# An antibody Fv against the decarboxylase UlaD

Target, 3-keto-L-gulonate-6-phosphate decarboxylase (UlaD) from Enterobacterales: MLQVALDNQTMSDAYATTRLIADEVDIIEVGTILCVGEGVRAVRDLKALYPDKIVLADAKIADAGKILSRMCFEANADWVTVICCADINTAKGALEVAKEFGGDLQLN

Starting Fv: VH: QVQLQQPGSELVRPGASVKLSCKASGYTFTGRELHWVKQRPGQGLEWIGNIFPGLDVINYNEKFKRKATLTVDTSSNTAYMELSSLTSEDSAVYFCTVTIPRYWGQGTSVTVSS VL: DVVMTQTPLSLPVSLGDQASISCRSSQSISSSNGNSYLHWYLQKPGQSPKLLIYKASNRFSGVPDRFSGSGSGTDFTLKISRVEAEDLGVYFCSQYLHSPPTFGGGTKLEIK

This is the structural model for those sequences.
Amino acid sequence: MLQVALDNQTMSDAYATTRLIADEVDIIEVGTILCVGEGVRAVRDLKALYPDKIVLADAKIADAGKILSRMCFEANADWVTVICCADINTAKGALEVAKEFGGDLQLN
Amino acid sequence: QVQLQQPGSELVRPGASVKLSCKASGYTFTGRELHWVKQRPGQGLEWIGNIFPGLDVINYNEKFKRKATLTVDTSSNTAYMELSSLTSEDSAVYFCTVTIPRYWGQGTSVTVSS
Amino acid sequence: DVVMTQTPLSLPVSLGDQASISCRSSQSISSSNGNSYLHWYLQKPGQSPKLLIYKASNRFSGVPDRFSGSGSGTDFTLKISRVEAEDLGVYFCSQYLHSPPTFGGGTKLEIK
């Protein structure tokens, strides 16, 4: 199973990259830079374009775990990341939200 | 690639315990939930519980709460499930899975026989 | 527990036929984002289950486009447009929204 990380600043650059390699990857990671640059629309739009792919929101959540993870899962992320050094309650909060949406949490 | 390695079979006596292993590779073991599923012939699939190794969060199906104990060894990337007080009803194939429900181990066939 | 009821239990087909398998949940398995957390698996003899469809309608990577999933709320369907020999086996639906996660009883797709 192969994963691509889209560390682009804009959707147009992300689309350009994804179009070239989509057929060869199983997981599309919306990188942290793209999440900051385009917001959760990046997650929503890539999942809509590639509904058969796993879309990982690499938000690197460090705080506000419930709120930030909910924003990603409401945008149809399959997976969301929390940084490994975040407060354990931030990570547990994000995990609770992931369960509500049938999604997964990844600690990085 | 994600891999979950399980021993093929275990033969155990009634009343004993068995500790099943699931060795993970190809992903960050501490960063994702790992689940256990029971399959008996003709009974289908039953979820036993899960563990999030990096958060030490464990959830059990109430049906298995007194039967199964989930642990991990993060130094060896191995999840364990101990089944206690074995009876013939525990004879089954037990799977570990990760990133529900996408990757499955090959399963361990447990036979409880006198 | 959310009960997942599959029909039929056995589905005899000829190669090339369309096949349709139903899964009904005892309560809604949709979340607030509108997704239905219904997954389909195929298990061949001696093998572990393999994911076919997740979130009701999304084909997993490498799954042929002759497989399609549909439905929402409590009623879901898996369709195979042209059954091939490699499609034979037992199909399971599952839900992972409500604890505990639960599975349907299975549908055996077999040759007439």

Heavy- and light-chain residues carry the prefixes H: and L:, and target residues carry none. Numbering is sequential along each chain.

At the start, the heavy chain covered the strand from Asp104 to Leu107, nearby Trp79 and the helical residues Ala91, Leu95 and Lys99. The light chain met Phe101 and a polar area including Asp26, Asn76 and Asp78. All structures and binding effects here were predicted by computation, and none was measured in a laboratory. Each variant was compared with its parent, the best design up to that point.

## Both chains across the site

The first variant combined H:R32Y, H:L55W, L:N35T and L:L97A, and gave a large predicted loss. In the parent, H:Arg32 hydrogen-bonded to Gln106, L:Asn35 did so to Asn76, and H:Leu55 lay against Ala91 and Leu107. The variant could not be placed reliably on the target, so its contacts were unknown and no swap could be singled out.

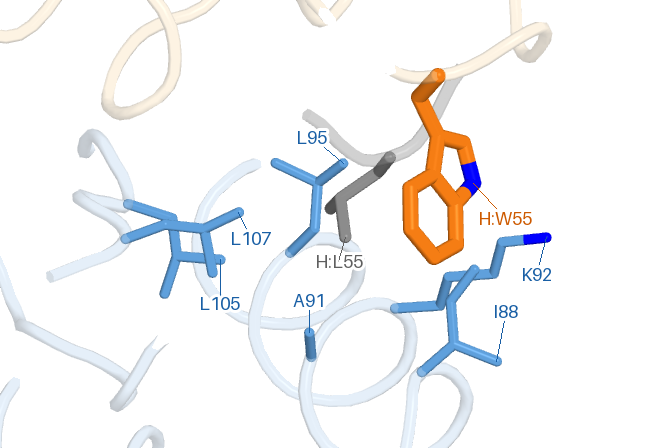
H:L55W laid onto the parent's pose near Ala91 and Leu107, with the old side chain gray, the new one orange and target residues blue. These views use one predicted model apiece and draw its polar contacts as dashes; the description keeps to bonds found in a majority of the models.

H:E33D, H:G54F, H:R102L and L:K55W also produced a large predicted loss. The parent had salt bridges from H:Glu33 to Lys99 and from L:Lys55 to Asp78. Shortening one partner and removing the other's charge may have disrupted both, but there was no dependable model to check.

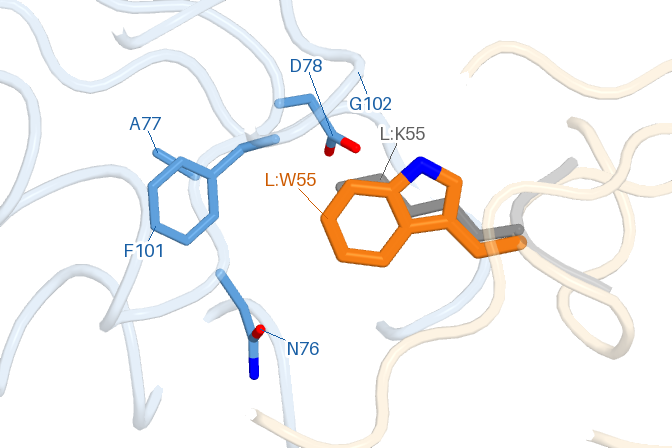
L:K55W overlaid on the parent's pose, beside Asn76, Asp78 and Phe101.

With H:G31I, H:F52L, H:R102Q and L:N33F, the predicted loss was again large. These swaps removed the H:Phe52 ring from Leu95, Leu105 and Leu107 and added bulk where H:Gly31 made a backbone hydrogen bond with Leu107. The binding mode became uncertain, leaving the cause open.

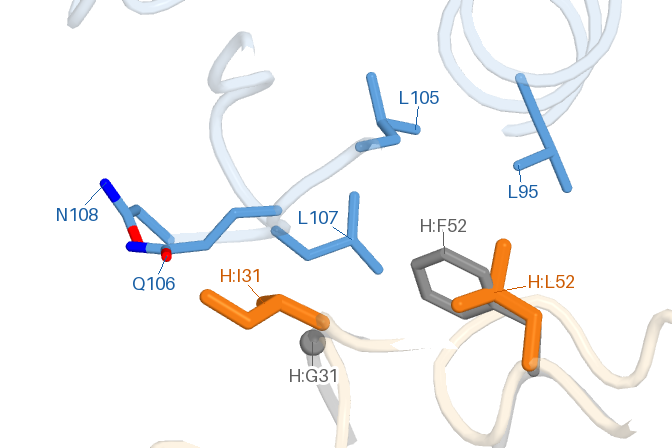
H:G31I and H:F52L placed on the parent's pose, with Leu95, Leu105 and Leu107.

## Around Phe101 and Met1

Pairing H:T30S with L:Y37V brought a large predicted gain, and both swaps were carried forward. L:Tyr37 had rested against Phe101 and Gly102 and hydrogen-bonded to the Phe101 backbone, whereas valine only grazed them. Position H:30 stayed at the fringe of Leu107. The contacts did not explain the gain, and neither swap was tested alone.

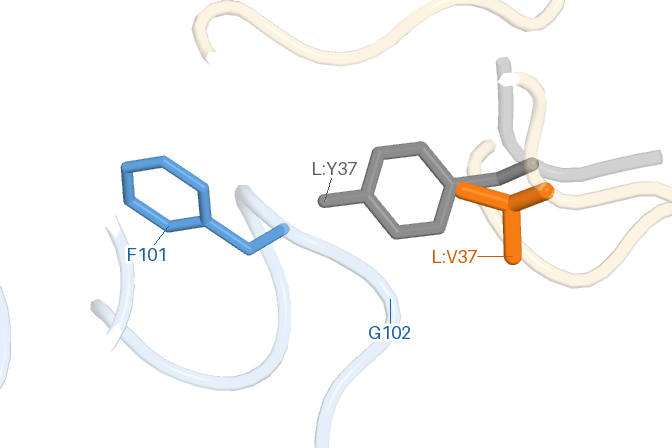
L:Y37V beside Phe101 and Gly102.

H:I100F, H:Y103F, L:S31N and L:F60M left predicted binding about level, so the parent stayed. L:Asn31 added a hydrogen bond to the Phe101 backbone, L:Tyr96 gained one to Lys99, and H:Phe103 settled against Met1. Meanwhile, H:100 loosened from Asp104, and L:60 from Met1 and Ile54. These effects may have cancelled.

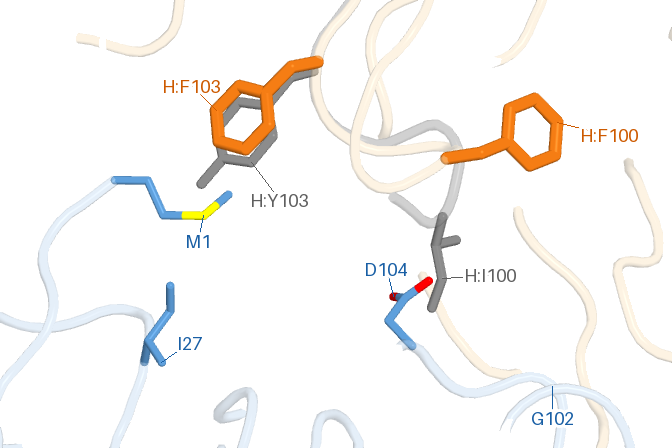
H:I100F and H:Y103F with Met1, Gly102 and Asp104.

On its own, L:N33I made no appreciable predicted difference and was not kept. Asparagine had hydrogen-bonded to Asn76 and the Phe73 backbone. Isoleucine cannot do that, but it contacted Glu74, Asn76 and Phe101, suggesting that packing could stand in for polar bonds here.

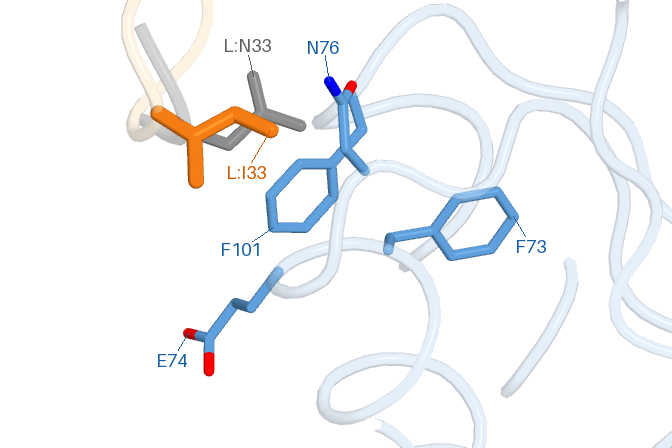
L:N33I among Phe73, Glu74, Asn76 and Phe101.

## CDR-L2 and the acidic edge

The single swap L:S61D led to a predicted loss. Serine had hydrogen-bonded to Asp26. Aspartate touched Met1 and Asp26 but lost that bond and put two negative charges close together, which probably accounted for the result.

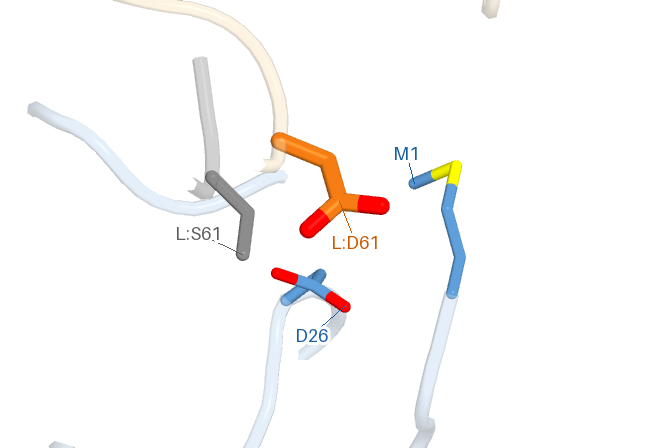
L:S61D next to Met1 and Asp26.

A variant with L:N35S and L:R59W was predicted to match the parent and was set aside. The hydrogen bonds from L:35 to Asn76 and from the L:59 backbone to Asp52 disappeared, as did several nearby. New bonds from L:Tyr54 to Trp79 and from L:Asn58 to the Lys53 backbone may have compensated.

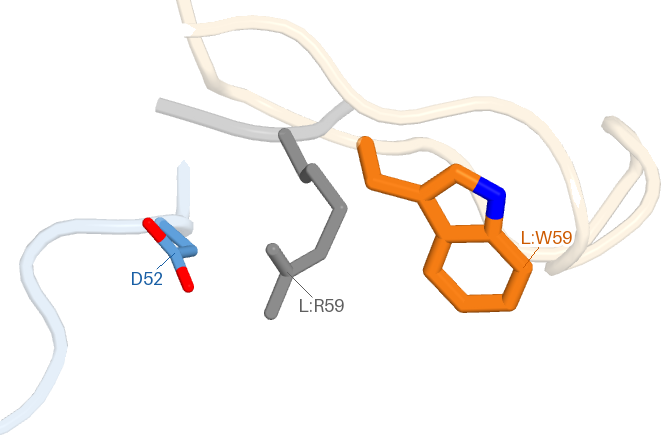
L:R59W beside Asp52.

## The heavy chain along the Leu107 strand

H:G31V with H:Y103K yielded neither a predicted gain nor a loss, and the parent remained. Valine kept the backbone bond to Leu107 and added packing against Gln106 and Leu107, so that bond did not require glycine. Lysine gave up only the tyrosine's faint contact with Met1.

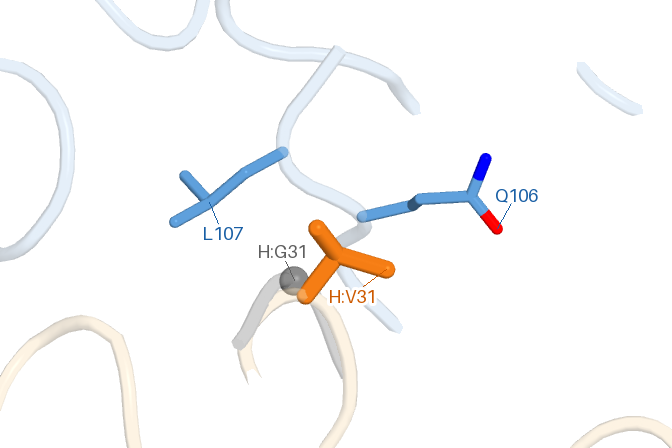
H:G31V against Gln106 and Leu107.

H:F52I and H:R102D together caused a large predicted loss. Of the three leucines under the phenylalanine ring, isoleucine reached only Leu95, and the H:Gly31 backbone bond to Leu107 vanished. H:Asp102 lost the arginine's contact with Trp79. A broad ring probably spanned this hydrophobic patch better, although the charge reversal could also have contributed.

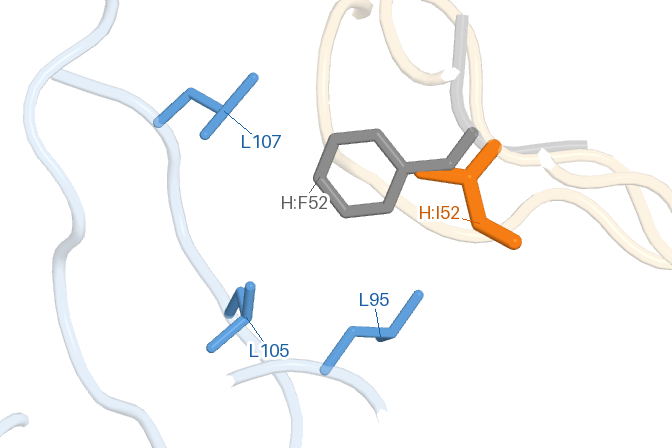
H:F52I facing Leu95, Leu105 and Leu107.

## The light chain at Pro51 and Phe101

After H:R102V and L:N58L, predicted binding was essentially unchanged, and neither swap was retained. Leucine lay against Pro51 just as asparagine had. Valine left Trp79 and only brushed Met1, suggesting that the packing of H:Arg102 was dispensable in this parent.

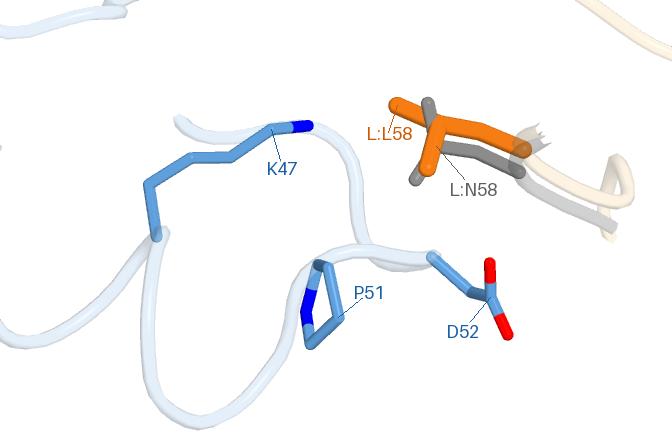
L:N58L near Lys47, Pro51 and Asp52.

L:S31A alone gave a predicted gain and became the new parent. Both side chains rested on Phe101, so the contacts showed no clear cause. Removing a hydroxyl may have lowered the cost of excluding water beside the aromatic ring.

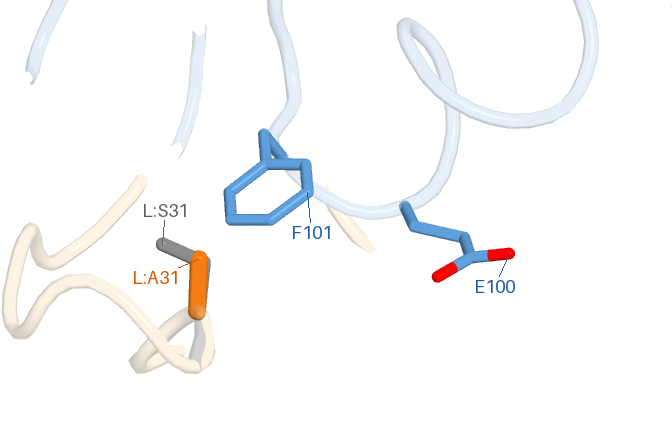
L:S31A beside Glu100 and Phe101.

## CDR-H2 and CDR-H3

Combining H:E33L, H:G54R, H:L55Y and L:K55D resulted in a large predicted loss. Leucine could not preserve the salt bridge to Lys99, and aspartate put a negative charge where L:Lys55 had paired with Asp78. CDR-H2 also became bulkier near Leu107. With no trustworthy structure for the variant, these remained only possible causes.

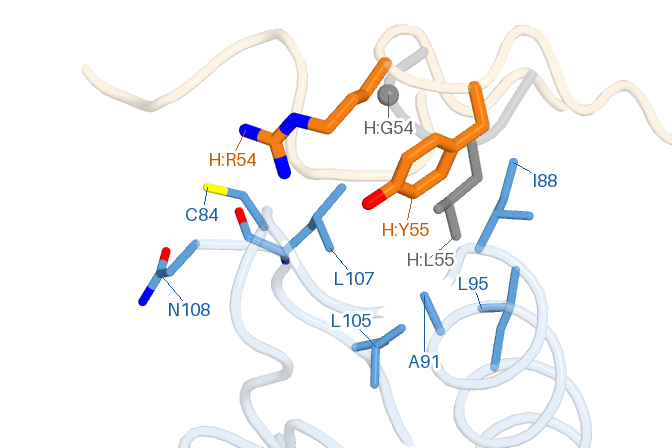
H:L55Y and H:G54R superimposed on the parent's pose, near Ile88, Ala91 and Leu107.

H:G54P, H:L55I, H:I100Q and L:Y96D delivered a predicted gain, and all four passed into the parent. Proline pressed against Leu107, which glycine had hardly reached, and H:Ile55 contacted Ile88 and Ala91 in place of Ala91 and Leu107. Where H:Ile100 had simply touched Asp104, glutamine also met Trp79 and hydrogen-bonded to Gln106 and the Leu105 backbone. An amide can both donate and accept such bonds, which plausibly suited this strand. L:Asp96 remained peripheral, while L:Arg59 gained a salt bridge to Asp52. No single swap could be credited.

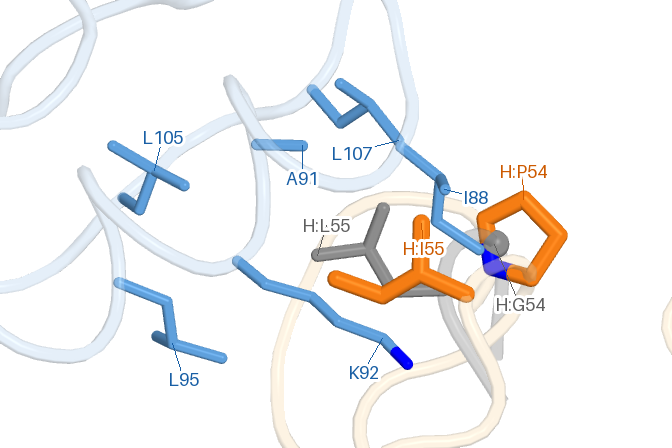
H:L55I and H:G54P with Ile88, Ala91, Leu95 and Leu107.

For H:G31S with H:P101Q, the result was a predicted loss. Serine preserved the backbone bond to Leu107, but glutamine abandoned the proline's contacts with Met1 and Trp79. Neighbouring H:Gln100 lost its bond to Leu105, and H:Thr99 its bond to Asp104. Proline may have held CDR-H3 in shape, and a new salt bridge from H:Arg32 to Asp104 apparently did not compensate.

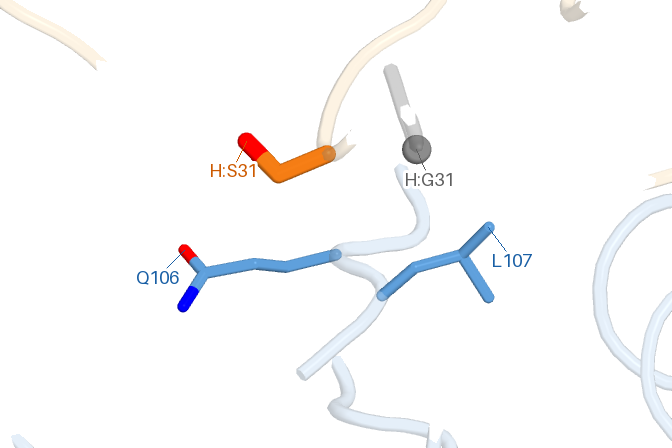
H:G31S alongside Gln106 and Leu107.

## The light-chain face and the base of CDR-H3

The set H:Y103G, L:A31L, L:Y54W and L:N58Q showed a predicted loss. Framework residue L:Tyr54 had hydrogen-bonded to Lys47 and the backbones of Asp52 and Lys53. Tryptophan offered only packing, although L:Gln58 picked up Lys47. L:Leu31 stayed on Phe101, but L:Asn33 lost its contacts with Phe73, Glu74 and Phe101, and H:Gly103 no longer reached Met1. Either light-chain disturbance could have mattered.

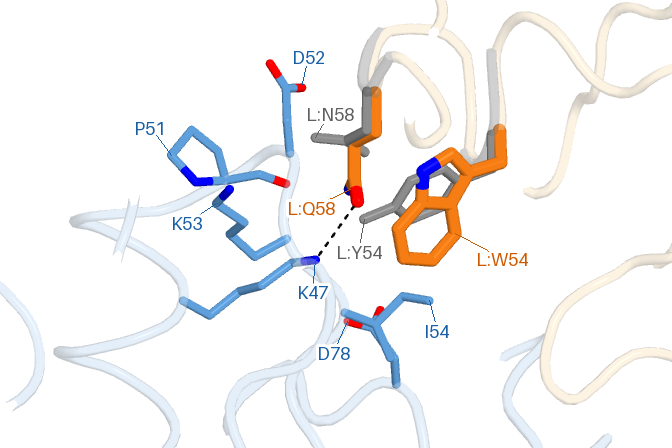
L:Y54W and L:N58Q near Lys47, Pro51, Asp52 and Lys53.

H:R102T plus L:A31D likewise registered a predicted loss. Threonine gave up only glancing contacts with Gly102 and Asp104, while aspartate remained against Phe101. Since valine had been tolerated at H:102 in an earlier parent, a charge beside the ring seemed the likelier cause, though it was not isolated.

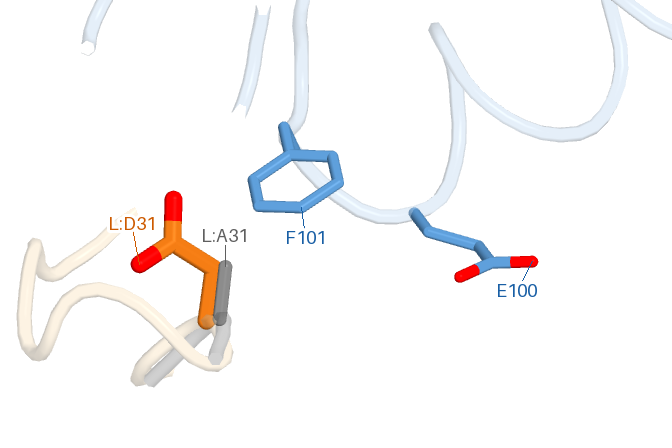
L:A31D next to Glu100 and Phe101.

Together, H:Y103V, L:S61Y, L:D96W and L:L97R came out as a predicted loss. L:Tyr61 lay against Met1 and Asp26 but lacked the serine's hydrogen bond, echoing L:S61D. H:Val103 and L:Trp96 made little or no contact. New bonds from L:Arg97 to the Glu100 backbone and from L:Ser32 to Glu74 were apparently insufficient to offset the cost.

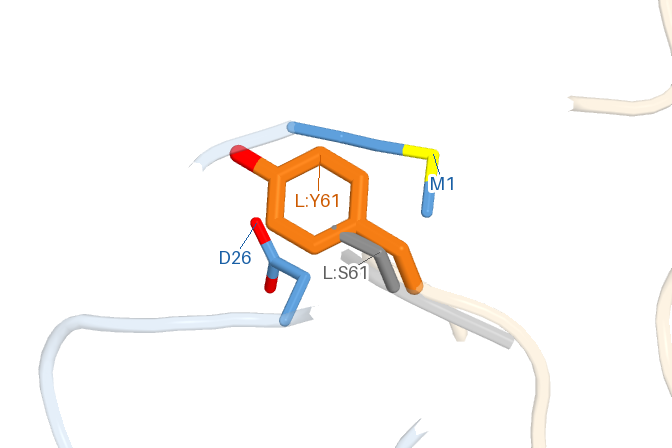
L:S61Y beside Met1 and Asp26.

## The whole interface

The best design carried H:T30S, H:G54P, H:L55I, H:I100Q, L:S31A, L:Y37V and L:Y96D. It showed a large predicted gain over the start, and its interface was modelled with confidence.

Its sequence: VH: QVQLQQPGSELVRPGASVKLSCKASGYTFSGRELHWVKQRPGQGLEWIGNIFPPIDVINYNEKFKRKATLTVDTSSNTAYMELSSLTSEDSAVYFCTVTQPRYWGQGTSVTVSS VL: DVVMTQTPLSLPVSLGDQASISCRSSQSISASNGNSVLHWYLQKPGQSPKLLIYKASNRFSGVPDRFSGSGSGTDFTLKISRVEAEDLGVYFCSQDLHSPPTFGGGTKLEIK

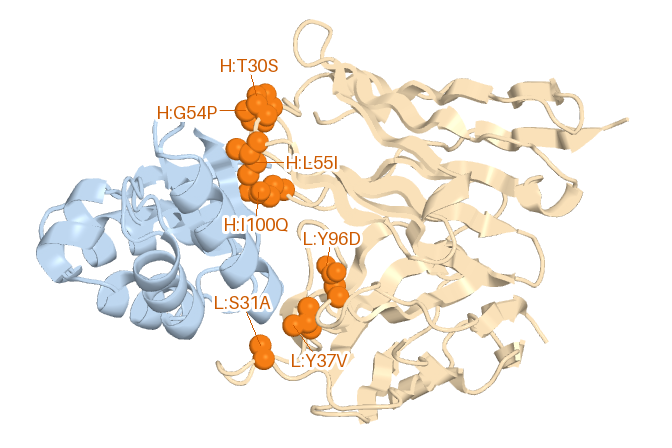
The final complex, with the target pale blue, the binder pale orange and side chains that differ from the start as orange spheres.

On the heavy chain, the predictions favored an aromatic ring at H:52 across Leu95, Leu105 and Leu107, with a backbone bond from H:31 to Leu107. Proline at H:54, isoleucine at H:55 and a hydrogen-bonding glutamine at H:100 were favored as part of one group, with H:Pro101 kept against Met1 and Trp79.

On the light chain, they favored small nonpolar side chains near Phe101: alanine at L:31, the only gain traced to one swap, and valine at L:37, tested only alongside H:T30S. The polar edge appeared to suit the hydroxyls of L:Tyr54 and L:Ser61.

The predictions argued against negative charge beside Asp26 and, less directly, against charge or bulk at L:31 and aliphatic replacements for H:Phe52. They also favored keeping the salt bridges from H:Glu33 to Lys99 and from L:Lys55 to Asp78, and avoiding large side chains at H:54 and H:55, although that evidence came entirely from combined swaps.